A methionine on one helix lies amid the site where this nanobody meets its target, an anti-sigma regulatory factor (Ser/Thr protein kinase) from Rhizobium. All structures and binding effects here are model predictions, untested by any assay.

Target: MSITRSTLGRMSAERRESVLRSLASMLQYSAGVAKLQQYPSWNEMEVLASELLQNAAAAAQESPEATETIVAQAIRLLSDFELRHPSGDFSYH

Starting nanobody: QVQLQESGGGLVQPGGSLRLSCAASGFTVSDRTVGWFRQAPGKEREFVAASIASDGSTNYADSVKGRFTISTDNAKNTVYLQMNSLNSGDTAVYYCAAIAVFAEIFYRPEYMEYWGQGTQVTVSS

Backbone model:
Amino acid sequence: MSITRSTLGRMSAERRESVLRSLASMLQYSAGVAKLQQYPSWNEMEVLASELLQNAAAAAQESPEATETIVAQAIRLLSDFELRHPSGDFSYH
Amino acid sequence: QVQLQESGGGLVQPGGSLRLSCAASGFTVSDRTVGWFRQAPGKEREFVAASIASDGSTNYADSVKGRFTISTDNAKNTVYLQMNSLNSGDTAVYYCAAIAVFAEIFYRPEYMEYWGQGTQVTVSS
Repeated sequence: MSITRSTLGRMSAERRESVLRSLASMLQYSAGVAKLQQYPSWNEMEVLASELLQNAAAAAQESPEATETIVAQAIRLLSDFELRHPSGDFSYH
Repeated sequence: QVQLQESGGGLVQPGGSLRLSCAASGFTVSDRTVGWFRQAPGKEREFVAASIASDGSTNYADSVKGRFTISTDNAKNTVYLQMNSLNSGDTAVYYCAAIAVFAEIFYRPEYMEYWGQGTQVTVSS
């Protein structure tokens, strides 16, 4: 994810909200995969996704800094998941 | 309402070239990550290339790097995929897709918010 502080600061509040909702959707999908694979952070991903869906508009309108903090948290969770669960590959024995 | 419309697919000989177009409406292409995916028969949809919004960065799947070039015409609100040195492994339906974030490392099809209808590319000898 190549979202930087300067990039978010140049966005409208509406566009920042769209970014937050997109991250929530990514977290919901990845949390479902992580849960099936028993990856420990799946619950944290679900909680953040739910909080984003409930609060995206308010967080985006409050400030770019609030948006940056949430985006950084989402990126870390998604990156840690992607590093341990390469896309397109899900198997049980 | 966001819409993506692909064009430019067709039949081409091995070693040949095609240029695909993805015309966007309902958003400005410089405001999103817009990319190309493809799906060969019996395979899962896979990432091909993406253009990262206003900074001009591009990403390519290893299988197409050096042969395909993604570009953007902001005046026409259109993203292009120039495909050179085509081979039979490139035969697929090519889809344009968009997501609100700049998702350089997250090119799962399931993350995409909008999809075009697809355009067939067939490479046959």

Numbering runs sequentially along each chain. The binder's CDR3 loop covers that methionine, target Met26, and reaches across to target Glu82. Each variant makes swaps in the parent, the best binder so far.

## Positions 32, 99 and 113

The first variant swaps Arg32 to Tyr, Ile99 to Arg and Glu113 to Asp. Arg32 grazes target Arg15 and Ser18, Ile99 rests on target Met26, and Glu113 hydrogen-bonds to target Ser22. Together, the swaps push predicted binding upward, making this the parent.

Arg99 still meets Met26, and the shorter Asp113 both bonds to and packs against Ser22. Tyr32 only brushes Ser18 but removes a positive charge near Arg15, which may help. No swap can be credited alone.

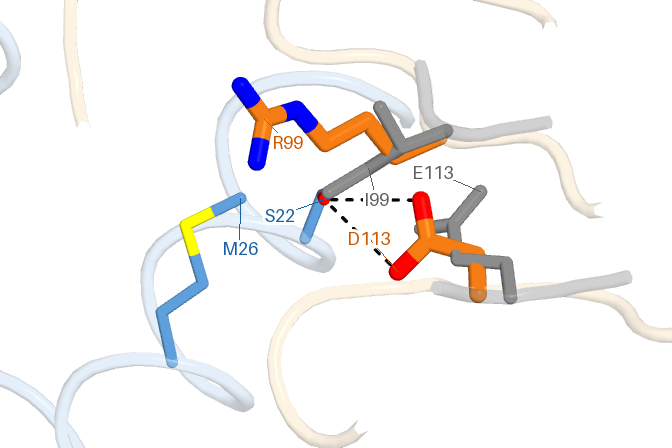
Ile99 to Arg and Glu113 to Asp beside target Ser22 and Met26, with old side chains gray, new ones orange and target residues blue. Each close-up shows one of several predicted models, with close polar atoms joined by dashes; some don't hold up in repeat predictions, and the text doesn't count them.

## Position 110

Glu110, which lies against target Tyr29, is swapped to Trp. In this binder, the swap impairs predicted binding. Trp110 reaches target Phe90 as well as Tyr29, but binder Tyr111 loses Tyr29, suggesting that the large ring crowds its neighbor.

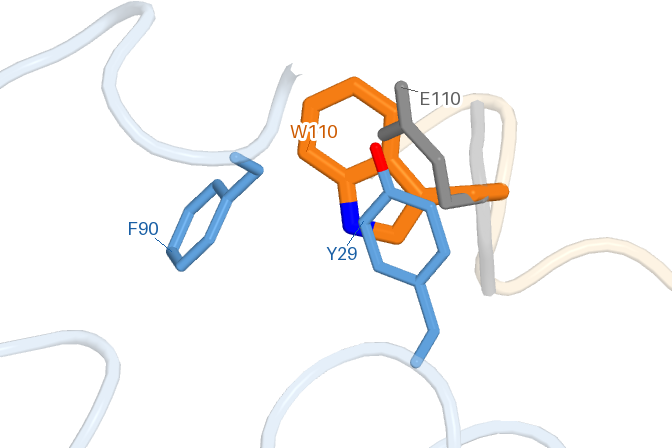
Glu110 to Trp, with target Tyr29 and Phe90.

## Position 53

Ala53, in CDR2, has no lasting target contact and is swapped to Gly. The modelled hold on the target is essentially unchanged, and the parent stays. Glycine makes no contact either, so the lost methyl group probably matters little.

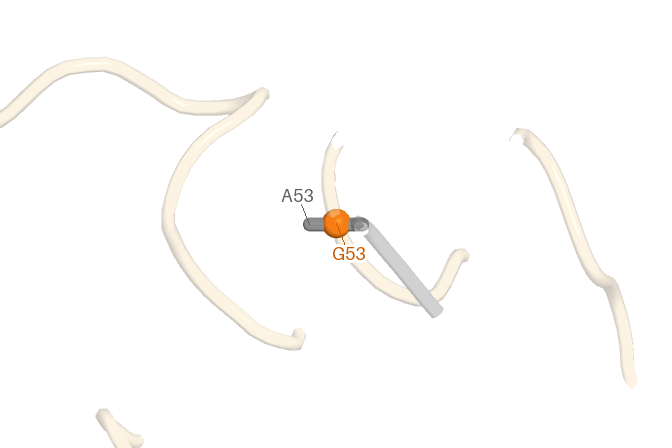
Ala53 to Gly, with no target residue close enough to draw.

## Positions 102 and 105

This variant swaps Phe102 to Asn and Ile105 to Gly. Phe102 packs against target Thr7 and Met11, and Ile105 against target Met26. The variant is predicted to bind more avidly and becomes the parent.

Both new residues scarcely reach the target. However, binder Tyr32 now packs on target Arg15 and the backbone of binder Ala100 hydrogen-bonds to it, while binder Asp31 loses its salt bridge there. Shedding bulk may let the loop settle differently.

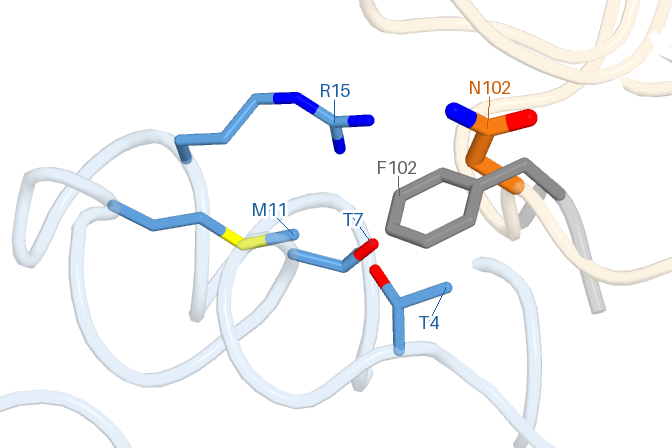
Phe102 to Asn, with target Thr4, Thr7, Met11 and Arg15.

## Position 105

Gly105, which just brushes target Met1, is swapped to Phe. This pushes predicted binding downward. The ring packs against target Met26, Ile75, Leu78 and Glu82, but binder Phe106 loses Met1 and Met26. The two rings probably compete for one surface.

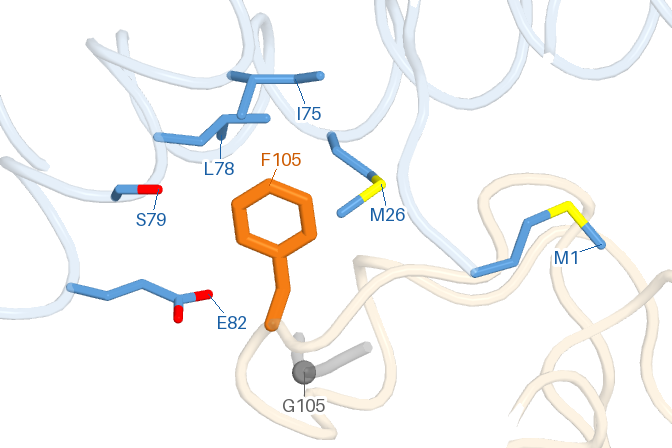
Gly105 to Phe, with target Met1, Met26, Ile75, Leu78, Ser79 and Glu82.

## Position 103

Ala103, resting on target Ile3, is swapped to Phe. The swap has little effect on predicted binding and is not kept. Phe103 adds target Ile75 and binder Asp31 regains its salt bridge, but binder Tyr32 and Ala100 let go of target Arg15. Gains and losses seem to cancel.

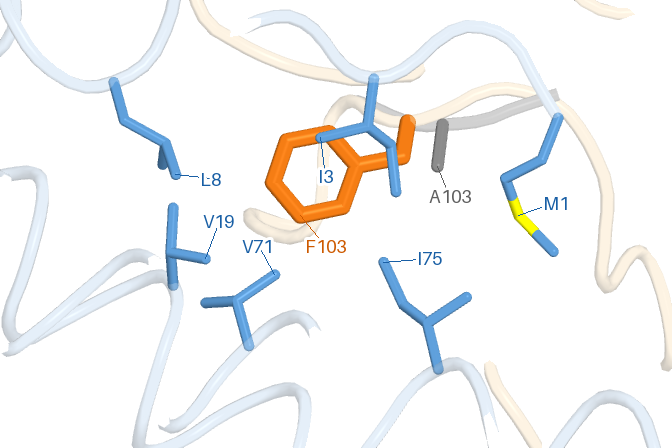
Ala103 to Phe, with target Met1, Ile3, Leu8, Val19, Val71 and Ile75.

## Positions 103, 107 and 111

The swaps are Ala103 to Gly, Tyr107 to Asn and Tyr111 to Trp. Ala103 touches target Ile3, and Tyr107 has no stable contact. Tyr111 packs against target Met26, Tyr29 and Glu82 and hydrogen-bonds to target Ser30 and Glu82.

The predicted hold loosens sharply, and no reliable pose emerges. Tryptophan lacks the hydroxyl that probably makes those bonds, although the other swaps may contribute.

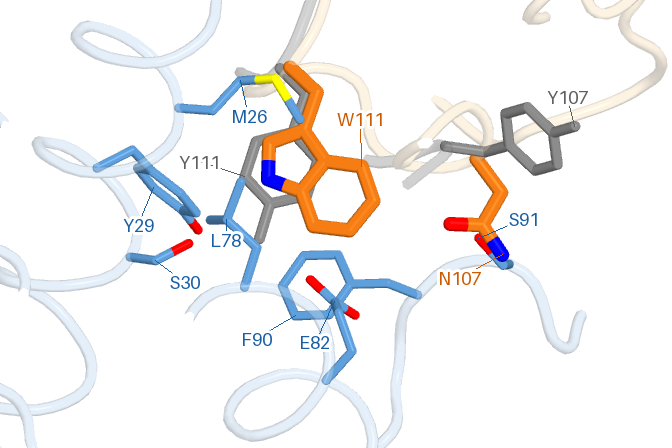
Tyr111 to Trp and Tyr107 to Asn, overlaid on the parent's pose, with target Met26, Tyr29, Ser30, Leu78, Glu82, Phe90 and Ser91.

## Positions 53 and 104

Ala53 to Gly is paired with Glu104 to Asp. Ala53 makes no regular contact, while Glu104 leans on target Met1. The variant is predicted to bind about as well as the parent, which stays. Asp104 makes a backbone hydrogen bond with target Ser2 instead, apparently an even trade that preserves the charge.

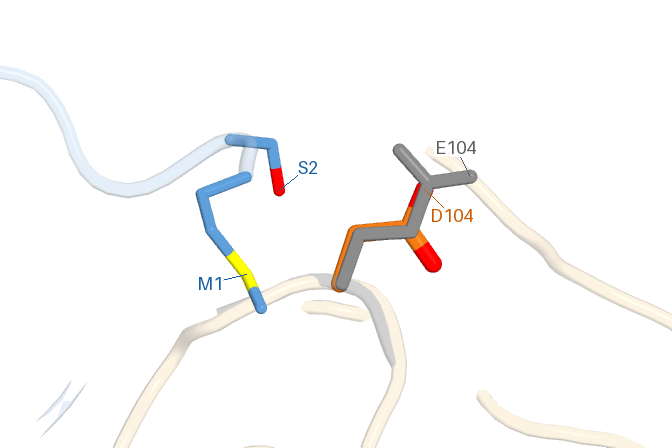
Glu104 to Asp, with target Met1 and Ser2.

## Position 101

Val101, set against target Ser22, Leu23 and Met26, is swapped to Ala. Predicted binding moves upward, and this variant becomes the parent.

Ala101 still packs on Ser22 and Leu23 and adds a backbone hydrogen bond to Ser22. Binder Arg99 now meets Met26, and binder Phe47 and Tyr107 reach target Tyr92. The smaller side chain probably lets the backbone approach the helix more closely.

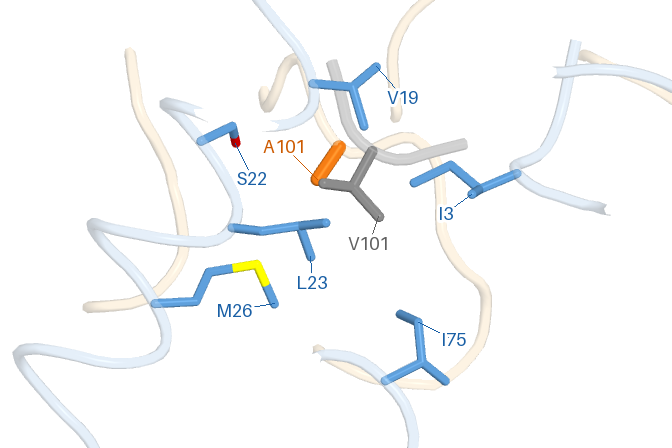
Val101 to Ala, with target Ile3, Val19, Ser22, Leu23, Met26 and Ile75.

## Positions 54 and 107

This variant swaps Ser54 to Arg and Tyr107 to Glu. Ser54 has no persistent contact, and Tyr107 lies against target Tyr92. The pair severely impairs predicted binding, leaving the pose uncertain. Losing the ring may unsettle CDR3, but the bulky arginine could also be responsible.

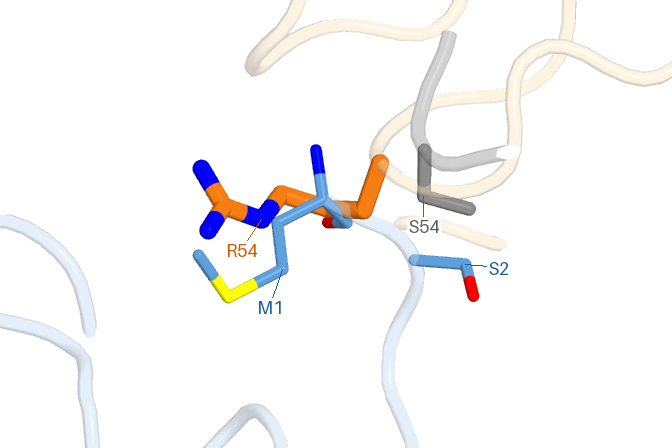
Ser54 to Arg, overlaid on the parent's pose, with target Met1 and Ser2.

## Positions 32 and 111

The swaps are Tyr32 to Ser and Tyr111 to Arg. Tyr32 packs against target Arg15, and Tyr111 keeps its earlier partners plus target Leu78. The modelled hold loosens greatly, with no dependable pose. Serine is probably too short to cover Arg15, and arginine may suit the partly nonpolar pocket of Tyr111 poorly.

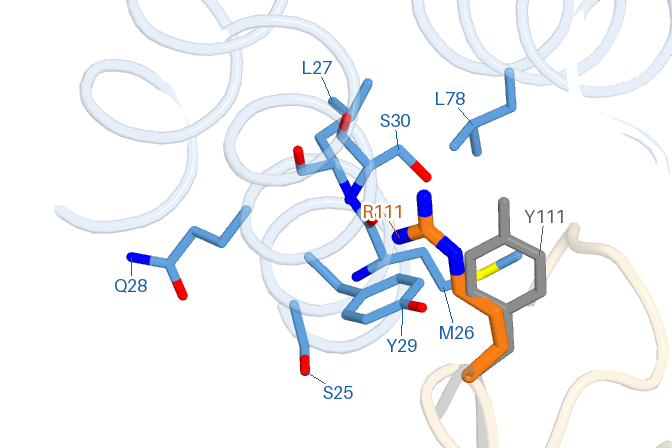
Tyr111 to Arg, overlaid on the parent's pose, with target Ser25, Met26, Leu27, Gln28, Tyr29, Ser30 and Leu78.

## Positions 102 and 111

Asn102 to Glu accompanies Tyr111 to Ser. Asn102 now hydrogen-bonds to the backbone of target Met1 and touches target Ser2, while Tyr111 bridges target Ser30 and Glu82. The variant is expected to bind far less avidly, and cannot be placed with confidence. Glutamate cannot donate a hydrogen bond as asparagine can, and serine's hydroxyl probably falls short of both partners.

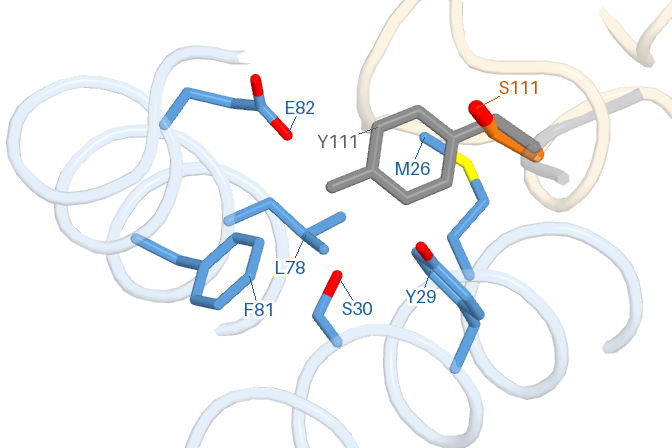
Tyr111 to Ser, overlaid on the parent's pose, with target Met26, Tyr29, Ser30, Leu78, Phe81 and Glu82.

## Position 111

Tyr111, with the same partners, is swapped to Glu alone. Predicted binding drops steeply, and no trustworthy pose remains. Glutamate would put a negative charge beside target Glu82. Since every replacement here has fared poorly, the shared cause is probably loss of tyrosine's combined ring and hydroxyl.

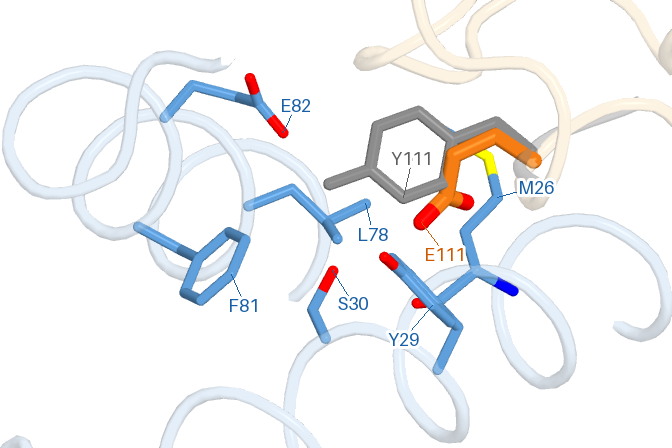
Tyr111 to Glu, overlaid on the parent's pose, with target Met26, Tyr29, Ser30, Leu78, Phe81 and Glu82.

## Position 58

Thr58, which has no consistent target contact, is swapped to Asn. Predicted binding is hardly affected, and the parent stays. Asn58 makes no contact either. Binder Phe47 and Tyr107 lose target Tyr92, suggesting that this packing contributes little.

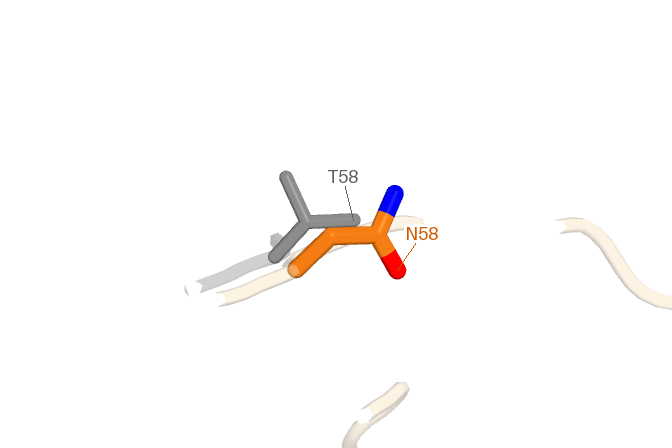
Thr58 to Asn, with no target residue close enough to draw.

## Positions 59, 103 and 106

The swaps are Asn59 to Gln, Ala103 to Ser and Phe106 to Leu. Asn59 touches target Tyr92 and His93, bonding to the latter's backbone, and Ala103 skims target Ile3 and Ile75. Phe106 covers target Met26, Leu78, Ser79 and Glu82.

The predicted hold loosens drastically, with no credible pose. Leucine may underfill the space left by the ring, though the three effects cannot be separated.

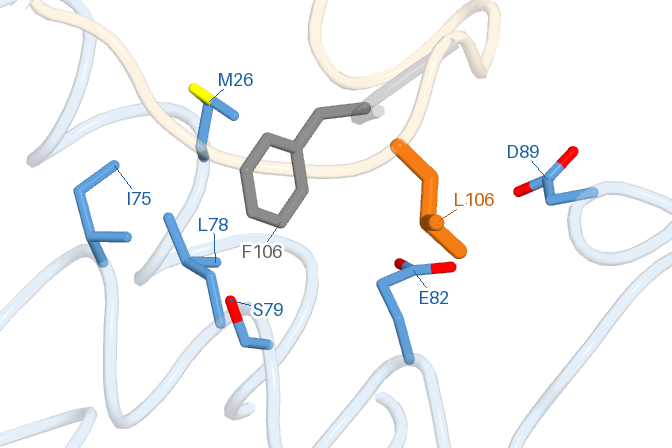
Phe106 to Leu, overlaid on the parent's pose, with target Met26, Ile75, Leu78, Ser79, Glu82 and Asp89.

## Positions 107 and 110

Tyr107, against target Tyr92, is swapped to Val, and Glu110, against target Tyr29, to Leu. The variant is predicted to bind much less avidly, and its placement is unresolved. The contacts do not explain so large a loss, and either residue may help shape the loop.

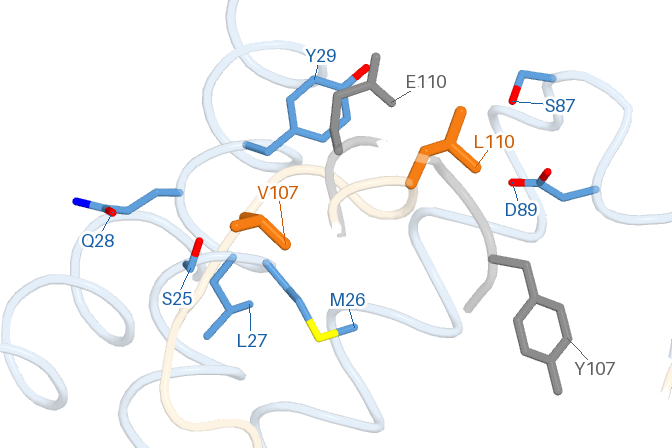
Tyr107 to Val and Glu110 to Leu, overlaid on the parent's pose, with target Ser25, Met26, Leu27, Gln28, Tyr29, Ser87 and Asp89.

## Positions 30 and 113

This variant swaps binder Ser30 to Asp and Asp113 to Thr. That serine grazes target Met1, and Asp113 hydrogen-bonds to target Ser22. Predicted binding barely moves, so the parent stays. Asp30 makes no stable contact and Thr113 only brushes Ser22, but a new hydrogen bond from binder Asp55 to target Ser2 may compensate.

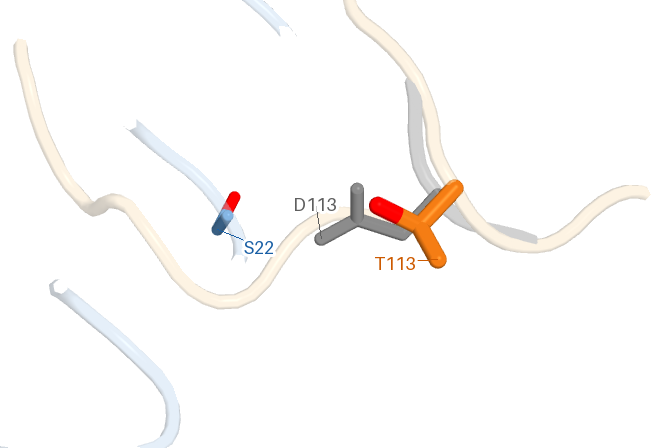
Asp113 to Thr, with target Ser22.

## What the target wants

The best design carries Tyr32, Arg99, Ala101, Asn102, Gly105 and Asp113. It has a confidently modelled interface and is predicted to bind far better than the start.

Final nanobody: QVQLQESGGGLVQPGGSLRLSCAASGFTVSDYTVGWFRQAPGKEREFVAASIASDGSTNYADSVKGRFTISTDNAKNTVYLQMNSLNSGDTAVYYCAARAANAEGFYRPEYMDYWGQGTQVTVSS

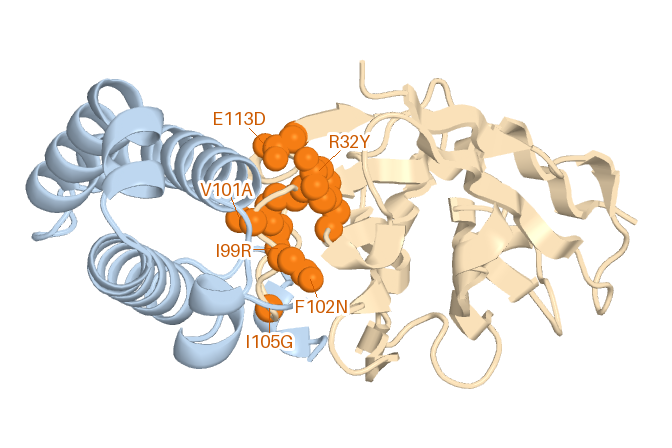
The final complex, with the target pale blue, the binder pale orange and side chains that differ from the start as orange spheres.

The predictions most clearly favor tyrosine at binder position 111, its ring against target Met26, Tyr29 and Leu78 and its hydroxyl near target Ser30 and Glu82. Beside it, binder Phe106 covers the nonpolar patch and Arg108 forms a salt bridge with Glu82, though neither is tested alone.

They also favor a compact CDR3 elsewhere: alanine at 101, with asparagine at 102 and glycine at 105 as a pair. This accompanies backbone hydrogen bonds to target Arg15 and Ser22. Binder positions 53, 58 and 104 tolerate modest swaps, and 103 accepts a ring without gain.

The predictions argue against replacing Tyr111, against large rings at 105 or 110 that displace their neighbors and, less certainly, against giving up Tyr107.